# A nanobody against a Mesorhizobium Myb-like domain-containing protein

Target sequence, possibly a single domain of the protein: MGVVWMERDRSKGRWTREELKQLKQLAAKRVDLNVIAKELGRTPSAVRTKATQRAIPLKGTKKIGLV

Starting nanobody (VHH): EVQLVESGGGVVQPGGSLRLSCAASGSTAGVLYMAWYRQAPGKQRELVALILDDGFTLSADSVKGRFTISRVNAKDTVYLQMNSLRPEDTALYYCYMRELLGGVDYDYWGQGTLVTVSS

Predicted complex (target, then binder):
Amino acid sequence: MGVVWMERDRSKGRWTREELKQLKQLAAKRVDLNVIAKELGRTPSAVRTKATQRAIPLKGTKKIGLV
Amino acid sequence: EVQLVESGGGVVQPGGSLRLSCAASGSTAGVLYMAWYRQAPGKQRELVALILDDGFTLSADSVKGRFTISRVNAKDTVYLQMNSLRPEDTALYYCYMRELLGGVDYDYWGQGTLVTVSS
């Protein structure tokens, strides 16, 4: 079994109430996963796992507005 | 179609201040958030600050306490007040908007405004 790369996850164990509120708020406005992860100081994988556990829908960057 | 026009970049000495402006033209009915990104030569574009349509803001750790994103009453103009500027803040600064229309996400980018911090 390979070792998962865990940047910015080493000192972040338990999710605080404030982190969960921020995750919900950013996700609701469709901020990209990688942006959310960077702002929370967590890995994208940790954010996705927590969002799944809390039933928080996540959206990523999709289309550029074209005419 | 939304167009974003940045202004306010320039050359400033270390410790100086600048205020960037970004004006959106076109329909902004679906705006979810606006943001400032920057890209220094040879580096990847990075988020500087964002402001959600409800007024909530975030800033990158590298600029916290020095840069402030704000909005006038309309959702189509944002500012970035940059104080205590450092040479490492030298970059092309881009305005960004995320819009949701008809269930589809749209990303808009401005052309960028150059900020040079040099003595």

## The site

The starting nanobody met helical target residues Q25, L26, K29 and E39, nearby K38, and a loop carrying R30, V31 and D32. Its CDR2 lay against the helical part, CDR1 covered K29 to V31, and CDR3 reached the loop's charged residues. Numbering is sequential along each chain and follows no antibody scheme.

All structures and binding effects here were predicted rather than measured, and could be mistaken. Each candidate was built on, and compared with, the best design so far, called the incumbent.

## The CDR2 leucines and the CDR3 contacts

On the matter of L58Y, predicted binding suffered. This CDR2 leucine had rested against target L26 and E39, and with tyrosine the binder could not be placed reliably. The larger ring may have fitted poorly there.

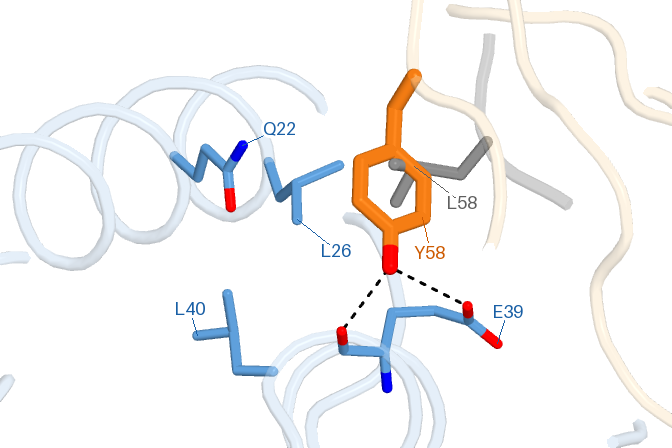
L58Y near target Q22, L26, E39 and L40, with the old side chain in gray, the new one in orange and target residues in blue. Throughout, dashed lines are the polar contacts of just the one model drawn; the text counts only contacts that most of the models share.

As for L52W, also in CDR2, the binder was predicted to end up binding worse. Leucine had lain against target Q25 and K29, whose side-chain carbons offer a nonpolar surface despite their polar tips. Tryptophan left the binding geometry uncertain, perhaps through its bulk.

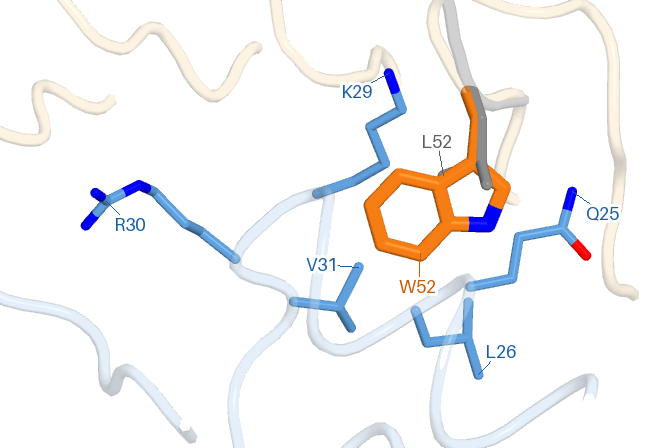
L52W laid onto the earlier pose, with target Q25, L26, K29, R30 and V31.

Our model suggested that L100Y, in CDR3, enhanced recognition of the target, and this candidate became the incumbent. Both side chains leaned on target R30, but an aromatic ring can stack against arginine's flat, charged end, a plausible advantage. Binder R98 also gained contact with target K59, bringing two positive charges close.

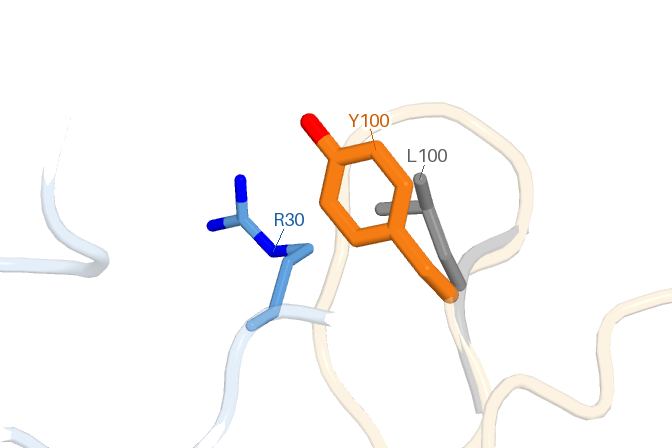
L100Y beside target R30.

With R98Q in CDR3, predicted binding stayed about where it was, so the incumbent kept arginine. R98 had made a salt bridge with target D32 and a hydrogen bond to the R30 backbone. Glutamine gave these up, lay against R30 and K59, and hydrogen-bonded to K59 without the charge repulsion.

Binder Y96 also gained a hydrogen bond to K59. Binder L47 moved from target E39 to V35, L50 moved from target L26 to V31, and L52 lost target Q25. Gains and losses apparently balanced.

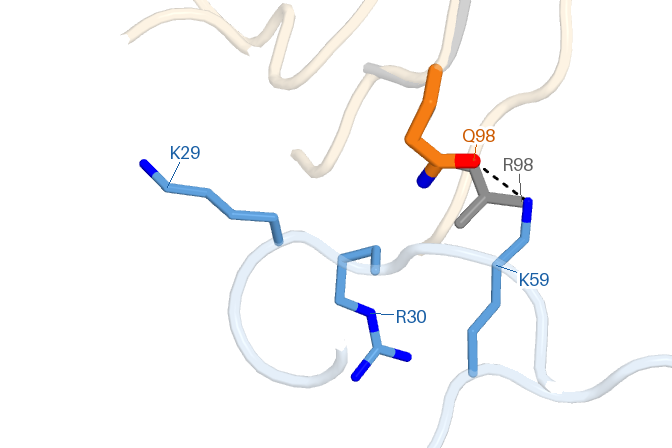
R98Q with target K29, R30 and K59, the old binder laid onto the new pose.

## CDR1 and CDR2 around target L26 to V31

Variant L32V behaved in the prediction as a severely compromised binder. The CDR1 leucine had contacted target K29 and R30, and valine yielded no dependable complex. The shorter side chain probably lacked the reach.

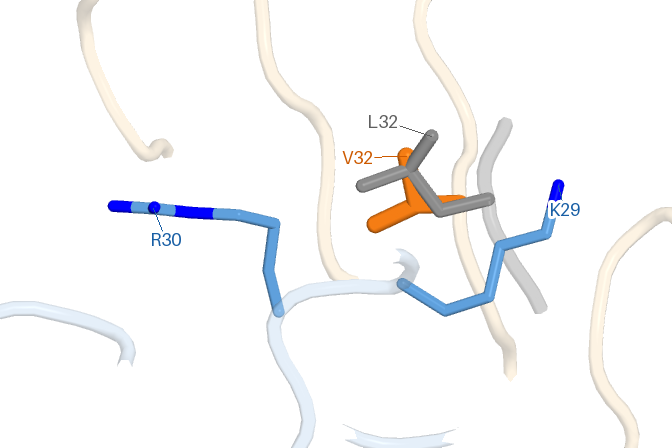
L32V beside target K29 and R30.

On the matter of L50Y, computed binding suffered greatly. In the incumbent, this CDR2 leucine touched target L26. With tyrosine no convincing arrangement emerged, suggesting little room for a large ring with a polar tip.

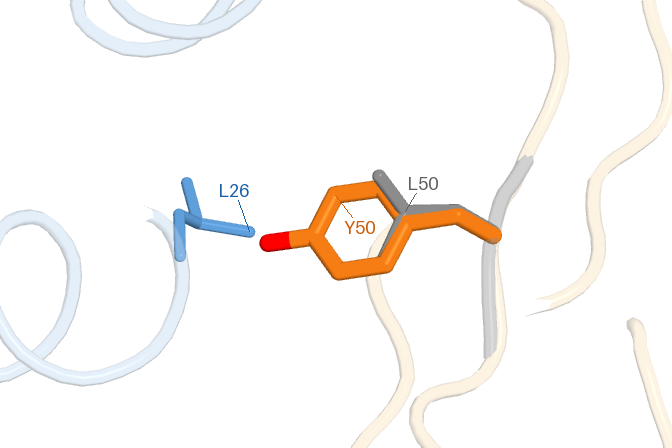
L50Y laid onto the earlier pose, with target L26.

As for D53K, the modelled binder ended up binding far worse. The CDR2 aspartate had lain against target K29 and formed a salt bridge with it. Lysine presumably turned attraction into repulsion, and the binder's position became uncertain.

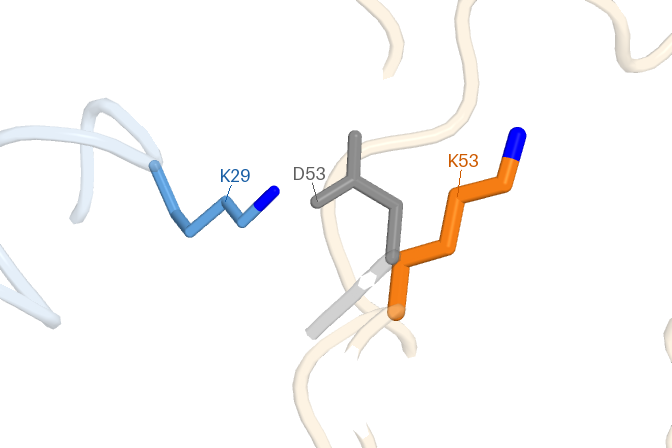
D53K beside target K29.

Our model suggested that L58H strongly hindered recognition of the target. The incumbent's leucine rested on target E39, whereas the histidine candidate had no reliable placement. Taken with L58Y, this hinted that flat rings bearing polar groups suited the position poorly.

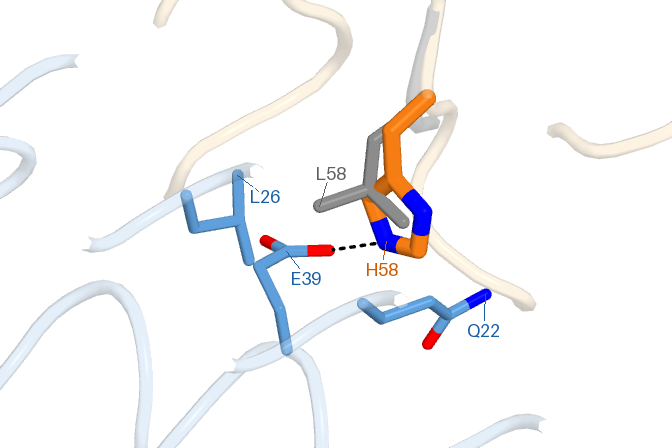
L58H near target Q22, L26 and E39.

With Y33P in CDR1, predicted binding went sharply down. Tyrosine had covered the hydrophobic target V31, and proline left the complex poorly defined. Losing the ring and constraining the backbone could each have contributed.

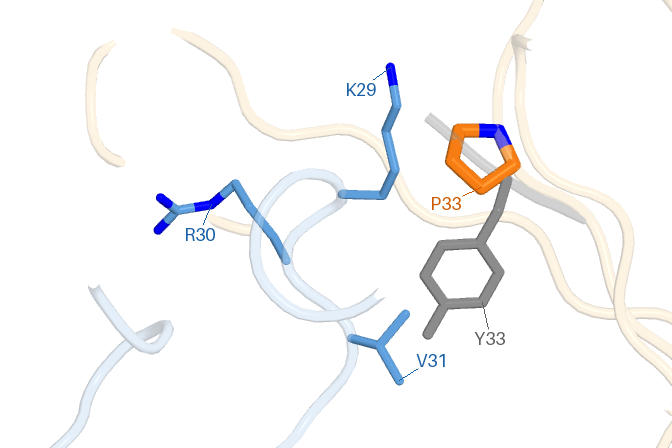
Y33P laid onto the earlier pose, with target K29, R30 and V31.

## The charged loops and the helical face

Variant R98N behaved as a compromised binder in the model. Arginine's bonds to target D32 and the R30 backbone disappeared, the binder shifted, and asparagine only grazed K29, R30 and K59. Binder L47, L50, L52 and Y96 changed contacts as they had with R98Q. Asparagine is one carbon shorter than glutamine and seemed unable to make the same compensating contacts.

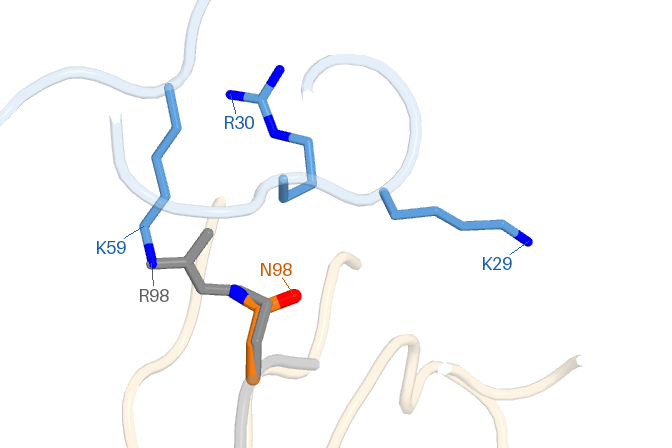
R98N with target K29, R30 and K59, the old binder laid onto the new pose.

On the matter of F56S, predicted binding suffered heavily. This CDR2 phenylalanine had spanned target Q22 and Q25, about a helical turn apart. Small, polar serine gave no trustworthy complex, probably because it could not cover that surface.

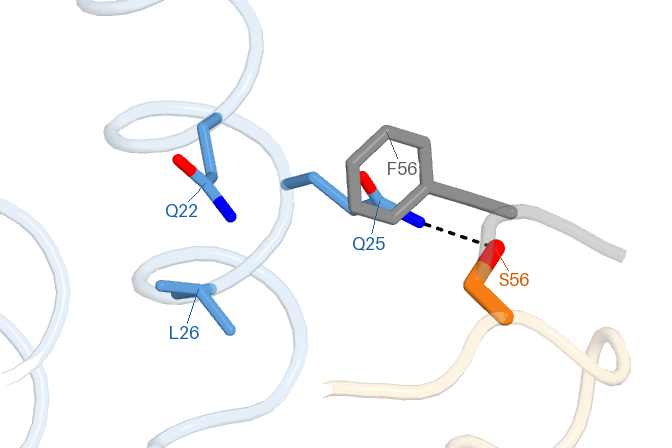
F56S near target Q22, Q25 and L26.

As for L50R, F56L and D105L together, the binder was expected to bind far worse. In CDR2, L50 had touched target L26, and F56 target Q22 and Q25. In CDR3, D105 had formed salt bridges with target R30 and K59. The candidate could not be positioned with confidence. Adding charge at a hydrophobic contact, removing a ring and losing the salt bridges were all plausible causes, but could not be separated.

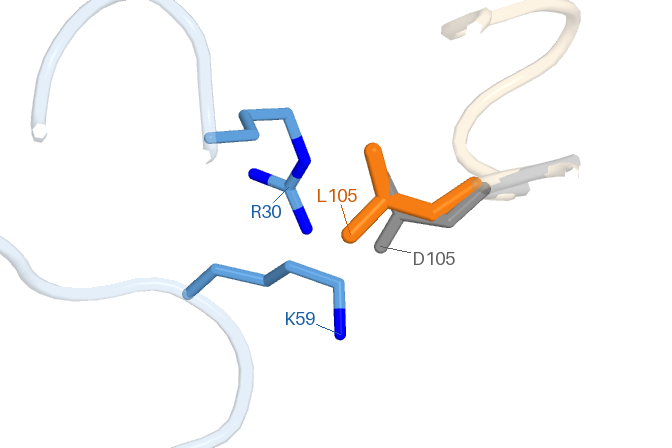
D105L laid onto the earlier pose, with target R30 and K59.

Our model suggested that combining L52M, F56V and L58I greatly hindered recognition of the target. The original CDR2 residues had together covered target Q22, Q25, K29 and E39, and their replacements produced no clear binding mode. All remained hydrophobic, so shape probably mattered too, although no single replacement could be blamed.

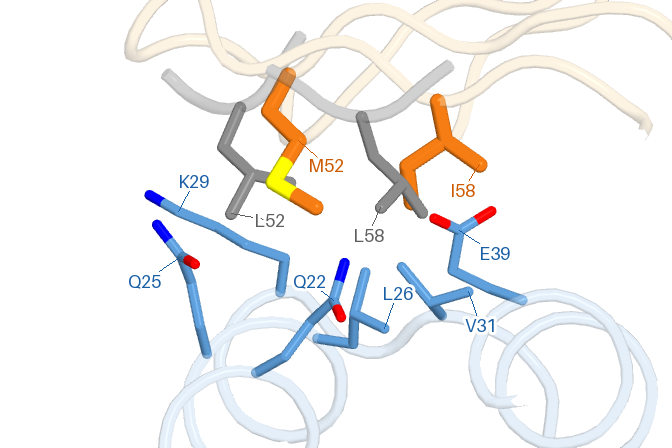
L52M and L58I near target Q22, Q25, L26, K29, V31 and E39.

With F56A, computed binding went down. Alanine only brushed target Q25, where the ring had covered both Q22 and Q25. Binder L58 picked up Q22, while binder D105 lost its packing against target R30. Lost surface again seemed the likely cause, though the contacts did not explain why alanine cost less than serine.

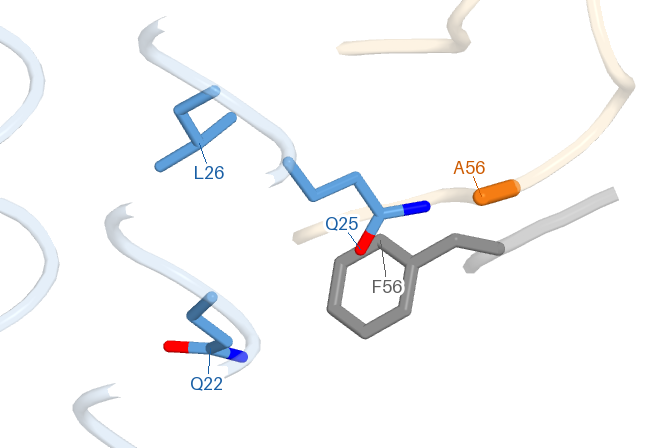
F56A near target Q22, Q25 and L26.

## CDR3 and the contact with target V31

Variant Y100R was predicted to behave as a compromised binder. Tyrosine's packing on target R30 gave way to two neighbouring positive charges, which presumably repelled each other.

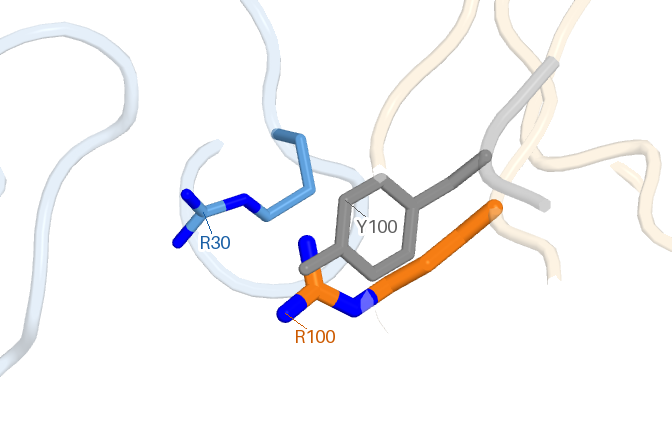
Y100R beside target R30.

On the matter of Y33F, R98Q and L101V together, predicted binding improved, and all three passed into the new incumbent. In CDR1, F33 kept the contact with target V31 without tyrosine's hydroxyl. In CDR3, Q98 again traded arginine's bonds for packing on target R30 and a hydrogen bond to K59, while position 101 had no consistent target contact before or after.

Binder Y96 again bonded to K59, and L47 and L50 switched to target V35 and V31, respectively. Binder D53 lost its packing against target K29. R98Q alone had been neutral, so the gain seemed to need at least one of the other replacements, but neither was isolated.

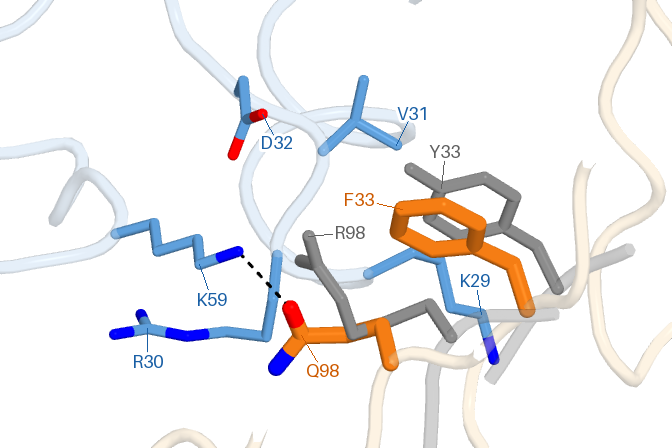
R98Q and Y33F near target K29, R30, V31, D32 and K59.

As for E99K, the binder was predicted to end up binding better, and the replacement was kept. Neither glutamate nor lysine at this CDR3 position touched the target consistently, so the contacts did not explain the benefit of reversing the charge.

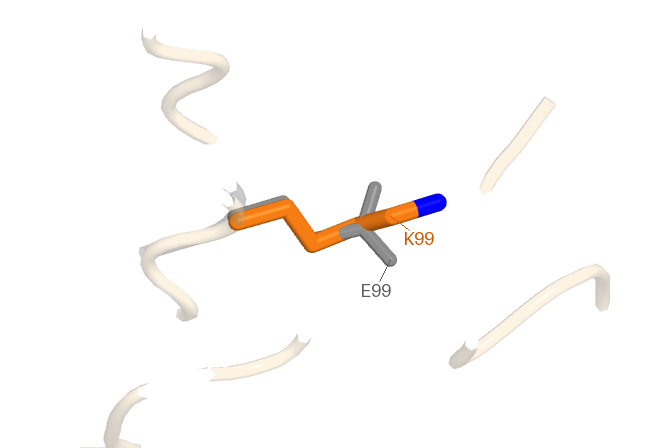
E99K, with no target residue close enough to be drawn.

## The whole interface

The best design overall carried Y33F, R98Q, E99K, L100Y and L101V. It was predicted to bind far better than the starting nanobody, with moderate confidence in the modelled interface.

Final sequence: EVQLVESGGGVVQPGGSLRLSCAASGSTAGVLFMAWYRQAPGKQRELVALILDDGFTLSADSVKGRFTISRVNAKDTVYLQMNSLRPEDTALYYCYMQKYVGGVDYDYWGQGTLVTVSS

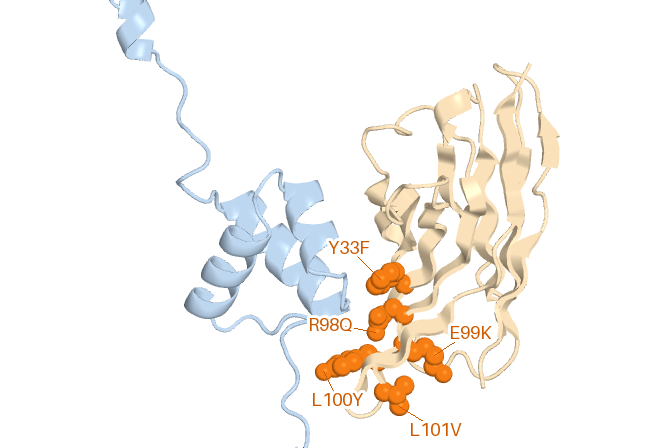
The final complex, with the target in pale blue, the binder in pale orange and side chains that differ from the start as orange spheres.

The predictions favored a binder that met the target's helical face and V31 with closely fitting hydrophobic side chains. In the final design, binder L32 and L52 lay on target K29, L47 on V35, L50 and aromatic F33 on V31, and L58 on L26 and E39. Phenylalanine was also preferred at binder position 56 whenever it was tested, although it was not among the final contacts.

Around the target's positive charges, the predictions favored acidic, aromatic and neutral polar partners. Binder D53, D105 and D107 formed salt bridges with target K29, R30 and K59, respectively. Binder Y100 lay against R30, while Y96 and Q98 hydrogen-bonded to K59. Position 98 appeared to need reach, since arginine and glutamine fared about equally and asparagine fell behind.

The predictions argued against rings in place of the binder's CDR2 leucines, smaller side chains at 32 or 56, proline at 33, and positive charge at 53 or 100, where it would face target K29 or R30.